Minibinder mutations against a VRR-NUC domain-containing protein

Target, a VRR-NUC domain-containing protein from a marine sediment metagenome: MSETQIVREIIRQLKKAGGDGYHVHGSTMQRAGEPDIDGSYPSSDGEWLHLKIEVKTATGVATLLQLYRLEEYRKRGYTTGVVRSWVDVLKLIRRANVNNTNHRR

Starting design, a 76-residue minibinder: NEDDYSLEELPRIFTRQIKKLGRKNAKKMSKSQMKEFNRLMKKLDKGEYGSTFSKMYLFFNNKLGVPDDAFTLSAQ

Predicted structure:
Amino acid sequence: MSETQIVREIIRQLKKAGGDGYHVHGSTMQRAGEPDIDGSYPSSDGEWLHLKIEVKTATGVATLLQLYRLEEYRKRGYTTGVVRSWVDVLKLIRRANVNNTNHRR
Amino acid sequence: NEDDYSLEELPRIFTRQIKKLGRKNAKKMSKSQMKEFNRLMKKLDKGEYGSTFSKMYLFFNNKLGVPDDAFTLSAQ
Repeated sequence: MSETQIVREIIRQLKKAGGDGYHVHGSTMQRAGEPDIDGSYPSSDGEWLHLKIEVKTATGVATLLQLYRLEEYRKRGYTTGVVRSWVDVLKLIRRANVNNTNHRR
Repeated sequence: NEDDYSLEELPRIFTRQIKKLGRKNAKKMSKSQMKEFNRLMKKLDKGEYGSTFSKMYLFFNNKLGVPDDAFTLSAQ
């Protein structure tokens, strides 16, 4: 399965779950390493998780620049990660919900 | 795994990899390319990470032909 096919499947699943997704195509005017998917997923508390996702094939590996970009977005409150399937996106979402619970005071 | 890195470690890890790539590719650089590399290294020393990491990636990848797999954690 190509990276583009995985991206399409993730966006389809985000929409099916009540969210949305947009494939960020590479551009000479964009910063290098920009994540592949800009998305949203409904949270159980009526809020939204805002996603920045790097997609790889089974054998693909994220570059340091891609990891740095994801980290920049995470500092800004996005849910981020490197995924190879929809299941991986769900793991990111589950982890984000645990982290939010742990940081509440 | 790619998701396990400390927020504080990534700029240091990336800068270290850039220095290694500079050493590995020094003989391939023209005088003007070496000046550009040194200019970008000065920006990293000042803490200008985001834009400078983009420019360093493009410098090695596009101008020196260094493939993406040289920029992974396993390439250290």

The site centered on a target helix bearing Leu64, Leu65, Leu67 and Tyr68, bordered by charged Arg69, Glu71 and Lys75. Target Ala32, Val61 to Thr63, Val82 and Arg84 lay around it. The binder met this surface with helices 1 and 3 and both terminal loops. All structures were computed, and every statement about binding came from a prediction of the interface rather than a measurement. Mutations always refer to the binder.

Design 1. With p.Asp3Tyr + p.Phe14Leu + p.Leu58Gln, predicted affinity fell below that of the starting design. Binder Phe14 had rested on target Leu64 and Leu65, and binder Leu58 on target Ala32, while binder Asp3 had grazed target Val82. The variant could not be placed reliably, so loss of hydrophobic cover was only a possible cause.

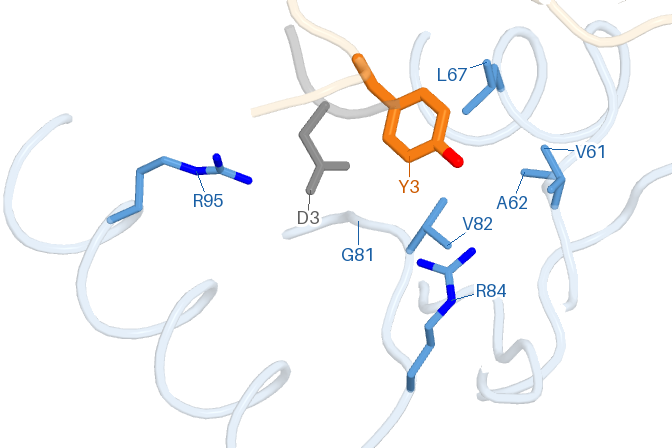
Close-up of p.Asp3Tyr overlaid on the earlier pose, with the old side chain gray, the new one orange and target residues, including Gly81, Val82 and Arg84, blue. The close-ups each come from a single predicted structure, whose polar contacts are dashed; the discussion ignores those that don't recur across predictions.

Design 2. The combination p.Gly50Pro + p.Phe53Glu + p.Ser54Tyr was strongly disfavored by the calculation relative to the start. The binder's Gly50 backbone and Ser54 had both hydrogen-bonded to target Arg69, and its Phe53 had lain against target Tyr68. No dependable pose emerged, but a rigid proline, a new charge and a bulky ring could each have disturbed this face of helix 3.

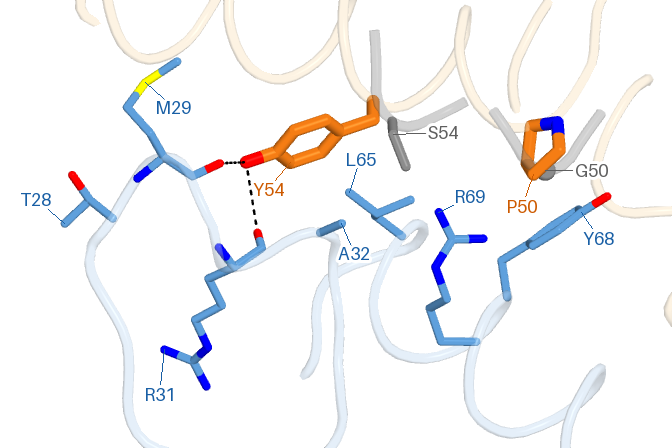
The mutations p.Ser54Tyr + p.Gly50Pro, with target Arg31, Ala32, Tyr68 and Arg69.

Design 3. A binder carrying p.Tyr49Met + p.Gly50Gln + p.Leu58Trp was predicted to bind far worse than the start. These binder positions had supplied, respectively, a marginal contact with target Tyr68, a backbone hydrogen bond to target Arg69 and packing against target Ala32. The larger side chains at 50 and 58 may have crowded the interface, although the new pose was too uncertain to tell.

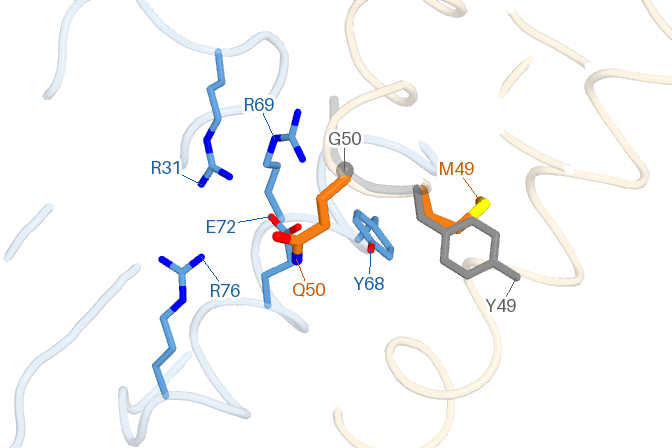
Overlay of p.Gly50Gln + p.Tyr49Met on the earlier pose, with target Tyr68, Arg69 and Glu72.

Design 4. The set p.Asp3Gly + p.Lys20Glu + p.Asn62Glu underperformed in silico, leaving the start as the best design so far. Binder Asp3 had only brushed target Val82, and binder Lys20 and Asn62 had made no consistent contact. The variant lacked a reliable pose, and the old contacts did not explain the decline.

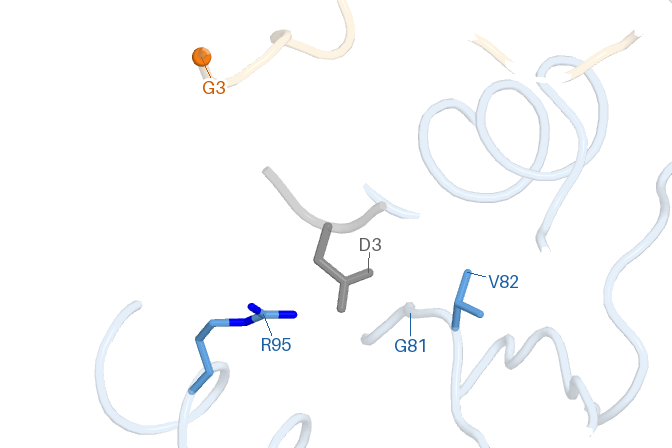
Overlay of p.Asp3Gly on the earlier pose, with target Gly81, Val82 and Arg95.

Design 5. With p.Leu10Ile alone, predicted affinity rose. In binder helix 1, Leu10 had packed against target Leu67 and Glu71, whereas isoleucine met target Leu67 and Tyr68. Moving the branch closer to the backbone kept the side chain's size and probably fitted it better to this hydrophobic patch. The mutation was carried forward.

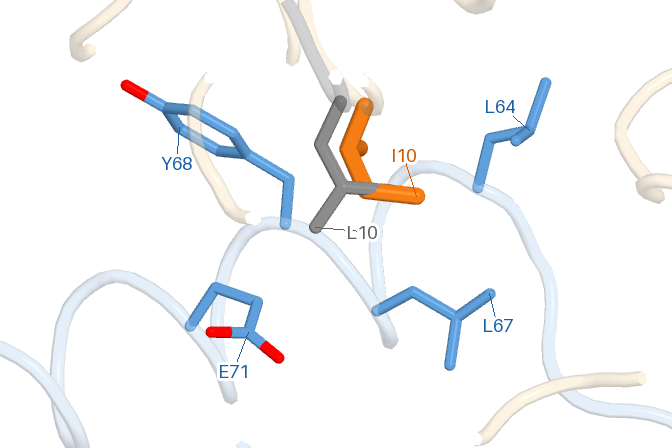
The mutation p.Leu10Ile among target Leu64, Leu67, Tyr68 and Glu71.

Design 6. Adding p.Asp3Asn + p.Ser54Glu was favored by the calculation over design 5. Binder Asp3 had lacked a steady contact in that design, but Asn3 lay against target Gly81 and hydrogen-bonded to the backbone of target Val82, a natural role for an amide beside a strand. Binder Glu54 replaced serine's hydrogen bond to target Arg69 with a salt bridge, and also packed against target Ala32 and hydrogen-bonded to its backbone. Either mutation could have produced the gain, and both were kept.

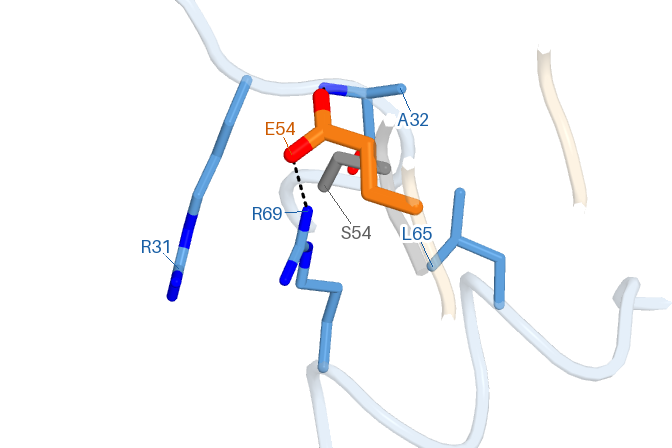
The mutation p.Ser54Glu with target Arg31, Ala32, Leu65 and Arg69.

Design 7. After p.Glu54His, predicted affinity fell sharply from that of design 6. Histidine still touched target Ala32 but lost the hydrogen bond to its backbone and the salt bridge to target Arg69. Binder Asp68 also left target Thr63. A bulky ring with no negative charge was probably a poor neighbor for the arginine.

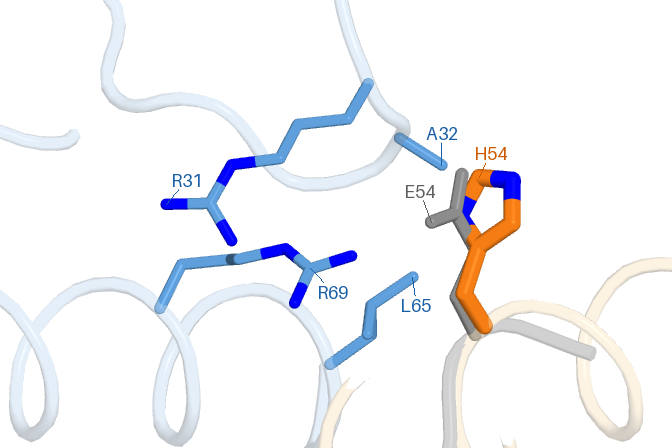
The mutation p.Glu54His with target Arg31, Ala32, Leu65 and Arg69.

Design 8. The set p.Pro11Ala + p.Tyr49His + p.Tyr57Phe greatly outperformed design 6 in silico and became the best design so far. Binder Phe57, lacking tyrosine's hydroxyl, reached target Thr63 as well as Leu65. Binder His49 stayed against target Tyr68, while binder Ala11 largely gave up proline's contact with that ring. Elsewhere, binder Glu2 gained contact with target Leu67, binder Leu7 met target Tyr68, and binder Glu8 formed a salt bridge with target Lys75. The binder lost its Glu2 hydrogen bond to target Ala62 and its Asp68 contact with target Thr63. Removing proline may have let helix 1 settle better, but no mutation was tested separately.

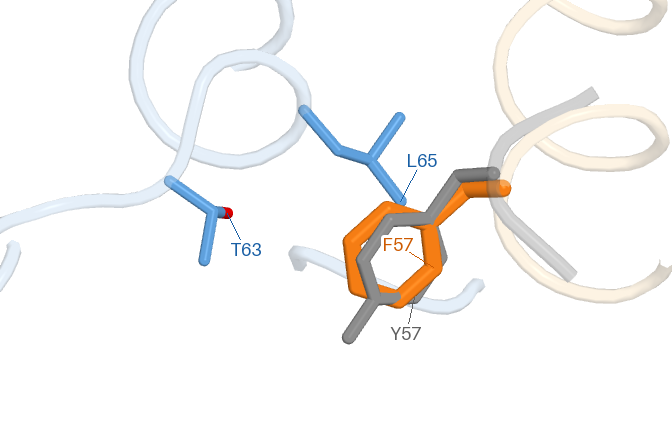
The mutation p.Tyr57Phe beside target Thr63 and Leu65.

Design 9. With p.Glu2Met + p.Phe14Trp + p.Asp68His, the binder was predicted to bind far worse than design 8. Binder Glu2 had formed a salt bridge with target Arg84 and packed against target Leu67 and Val82, all of which methionine merely skimmed. Binder Trp14 still covered target Leu64 and Leu65, and binder position 68 remained peripheral. The lost charge pair was a plausible cause, though tryptophan's bulk may also have mattered.

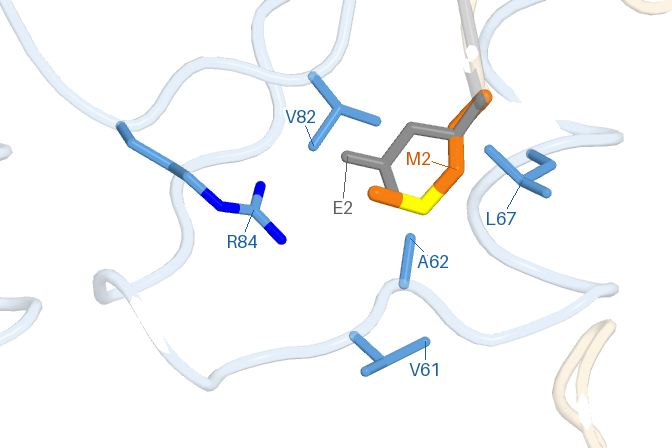
The mutation p.Glu2Met with target Ala62, Leu67, Val82 and Arg84.

Design 10. The pair p.Phe53Trp + p.Leu73Val was heavily disfavored by the calculation against design 8. Binder Trp53 remained on target Tyr68, but the shorter binder Val73 scarcely reached target Leu64 and Leu67, where leucine had packed. Among other shifts, the salt bridge from binder Glu8 to target Lys75 disappeared. Poorer cover of the leucines may have contributed, as may displacement by the larger ring.

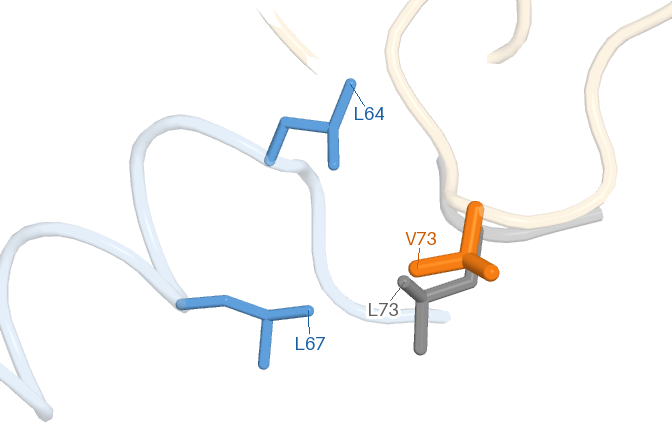
The mutation p.Leu73Val beside target Leu64 and Leu67.

Design 11. On introducing p.Ile10Met + p.His49Met, predicted affinity fell. In the best design so far, binder Ile10 had touched target Leu67, Tyr68 and Glu71, whereas methionine met target Leu64 and Leu67. Binder Met49 retained little of histidine's packing against target Tyr68. Both positions thus withdrew from that ring, a likely cost even though binder Phe14 gained contact with it.

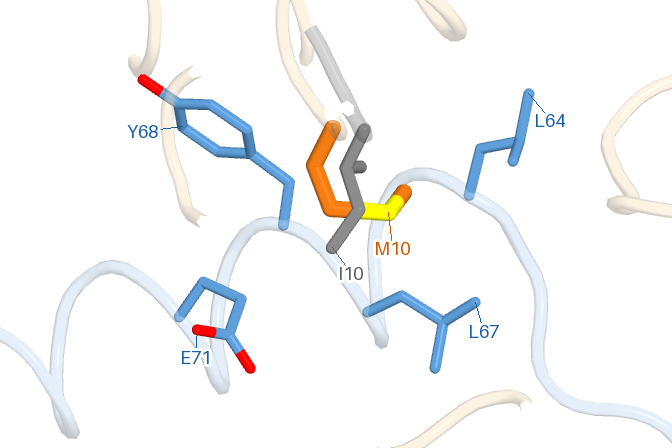
The mutation p.Ile10Met among target Leu64, Leu67, Tyr68 and Glu71.

Design 12. The mutation p.Ser6Pro left predicted affinity essentially unchanged and was not kept. Serine and proline alike only grazed target Glu71, suggesting that this binder loop position contributed little to the interface.

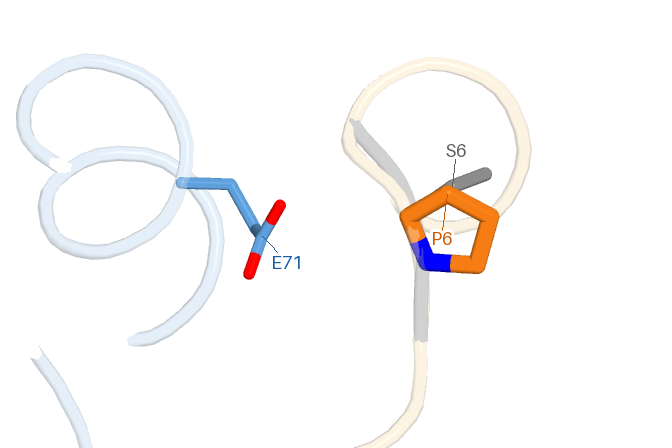
The mutation p.Ser6Pro with target Glu71.

Design 13. The single mutation p.Phe53Ser underperformed design 8 in silico. Binder Phe53 had leaned on target Tyr68, while serine found no lasting partner. A new contact between binder Glu54 and target Leu65 apparently did not make up for the missing aromatic packing.

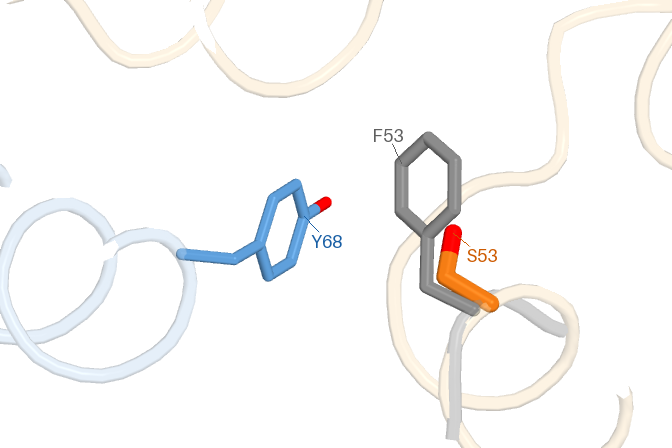
The mutation p.Phe53Ser with target Tyr68.

Design 14. With p.Leu7Gln + p.Ile10Trp + p.Gln17Phe, predicted affinity fell far below that of design 8. Binder Leu7 and Ile10 had together covered target Leu67, Tyr68, Glu71 and Lys75, while binder Gln17 had hardly reached target Leu64. No trustworthy pose was obtained. Polarity at 7 or bulk at 10 might have unseated helix 1.

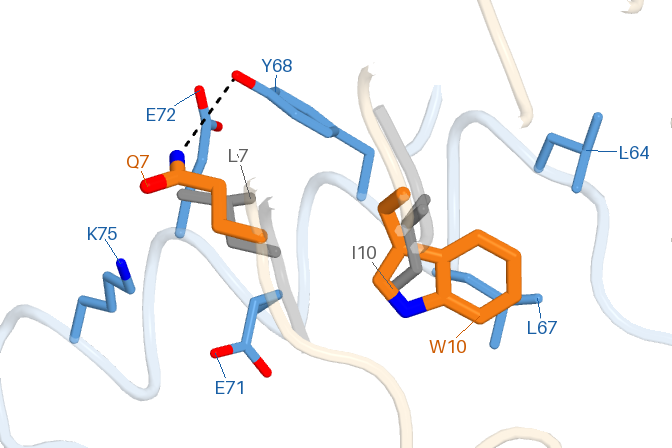
The mutations p.Leu7Gln + p.Ile10Trp, with target Leu67, Tyr68, Glu71 and Lys75.

Design 15. The p.Phe71Tyr variant was predicted to bind worse than the best design so far. Either residue in this binder loop made the same backbone-to-backbone hydrogen bond with target Leu64, so the contacts did not account for the cost of the added hydroxyl.

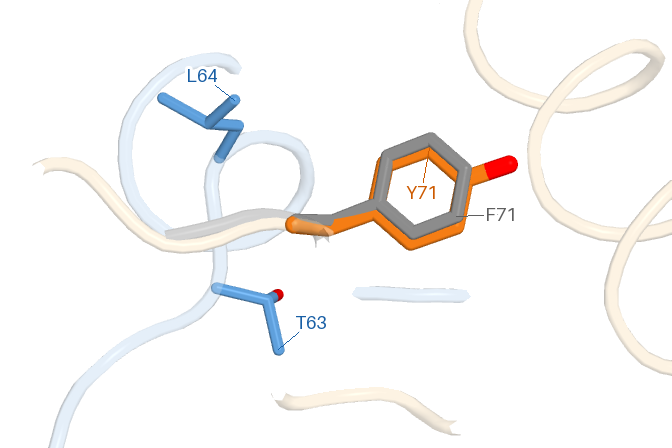
The mutation p.Phe71Tyr beside target Thr63 and Leu64.

Design 16. The combination p.Asn3Tyr + p.Leu7Val + p.Glu8Trp underperformed design 8 in silico by a wide margin. Binder Tyr3 lost asparagine's hold on target Gly81 and Val82, and binder Trp8 could not form the salt bridge to target Lys75, although binder Val7 kept leucine's partners. A salt bridge from binder Asp4 to target Arg95 also vanished. Together, these polar losses offered a likely explanation.

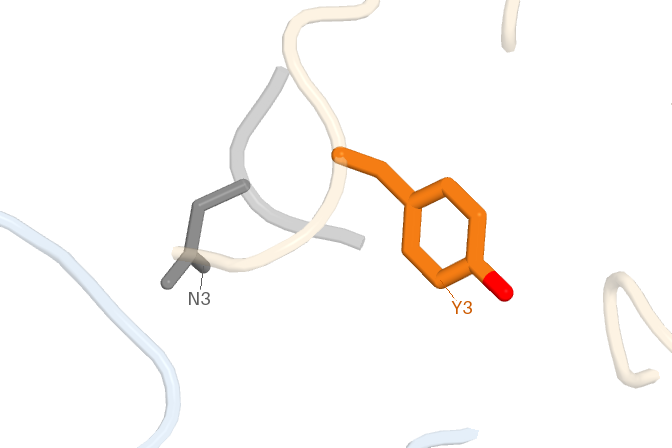
The mutation p.Asn3Tyr, with the old binder overlaid on the new pose and no target residue near enough to draw.

Design 17. With p.Glu54Ala + p.Leu58Asp + p.Asn61Lys, the binder was predicted to bind about as well as design 8, which was retained. Binder Ala54 packed against target Leu65, giving up glutamate's bonds to target Ala32 and Arg69. Binder Asp58 and Lys61 made no regular contact. Unless those two compensated indirectly, the salt bridge was dispensable here, suggesting that histidine in design 7 had done more than remove it.

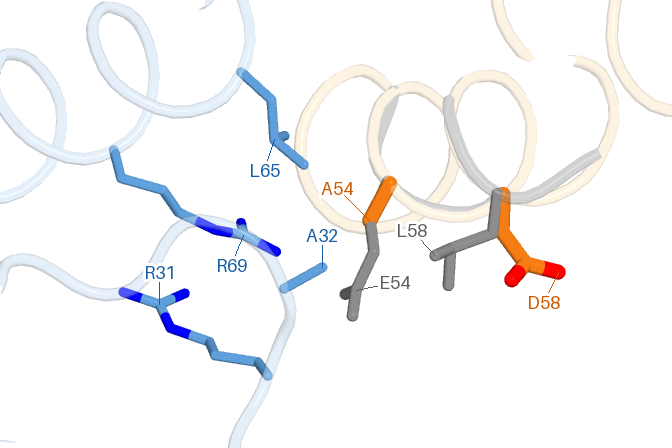
The mutations p.Glu54Ala + p.Leu58Asp, with target Arg31, Ala32, Leu65 and Arg69.

Design 18. The set p.Phe14Leu + p.Glu54Arg + p.Phe71Leu was strongly disfavored by the calculation relative to design 8. Binder Arg54 packed against target Ala32 and Leu65 but put a positive charge near target Arg69, formerly glutamate's partner. Binder Leu14 kept target Leu64 but lost Leu65, while binder Leu71 preserved the backbone hydrogen bond. Repulsion and reduced hydrophobic cover may both have contributed.

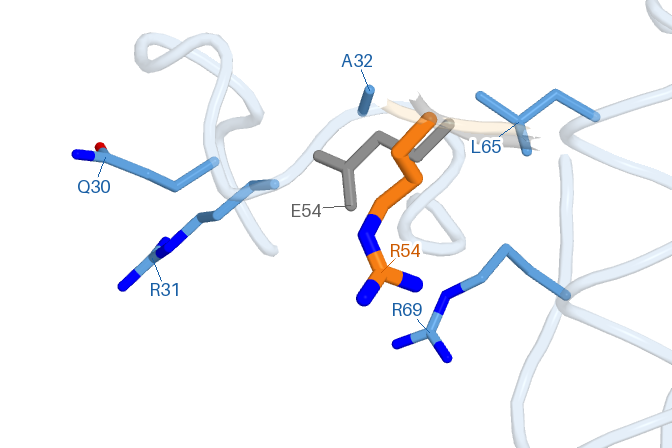
The mutation p.Glu54Arg with target Arg31, Ala32, Leu65 and Arg69.

Design 8 was the best overall, with a confidently modelled interface and far better predicted binding than the start. It carried p.Asp3Asn + p.Leu10Ile + p.Pro11Ala + p.Tyr49His + p.Ser54Glu + p.Tyr57Phe.

Final sequence: NENDYSLEEIARIFTRQIKKLGRKNAKKMSKSQMKEFNRLMKKLDKGEHGSTFEKMFLFFNNKLGVPDDAFTLSAQ

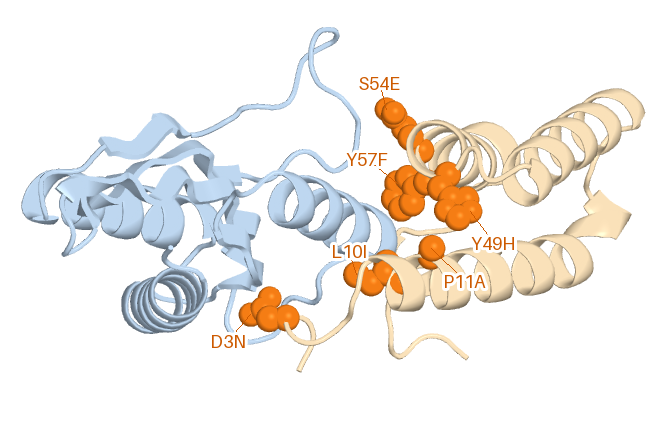
The whole final complex, with the target pale blue, the binder pale orange and side chains that differ from the start as orange spheres.

The predictions favored closely fitted hydrophobic cover of the target helix. Binder Ile13, Phe14, Phe57 and Leu73 covered the target's Leu64, Leu65 and Leu67, while binder Leu7, Ile10, His49 and Phe53 surrounded target Tyr68. Single mutations gave the clearest preferences in the binder: isoleucine over leucine at 10, phenylalanine over serine at 53, glutamate over histidine at 54 and phenylalanine over tyrosine at 71. Alanine at 11, histidine at 49 and phenylalanine at 57 were favored as a group.

Around that core, the predictions favored a binder with complementary polar groups. Its acidic residues at 2, 4 and 8 paired with target Arg84, Arg95 and Lys75, respectively, and its Asn3 and Phe71 hydrogen-bonded to the backbones of target Val82 and Leu64, the latter through its own backbone. Binder position 54 accepted glutamate and, in one combination, alanine, but the calculations argued against histidine or arginine so close to target Arg69. They also disfavored designs that shortened binder Phe14 or Leu73 or put large aromatics at binder positions 3 or 10, although those mutations were only tested alongside others.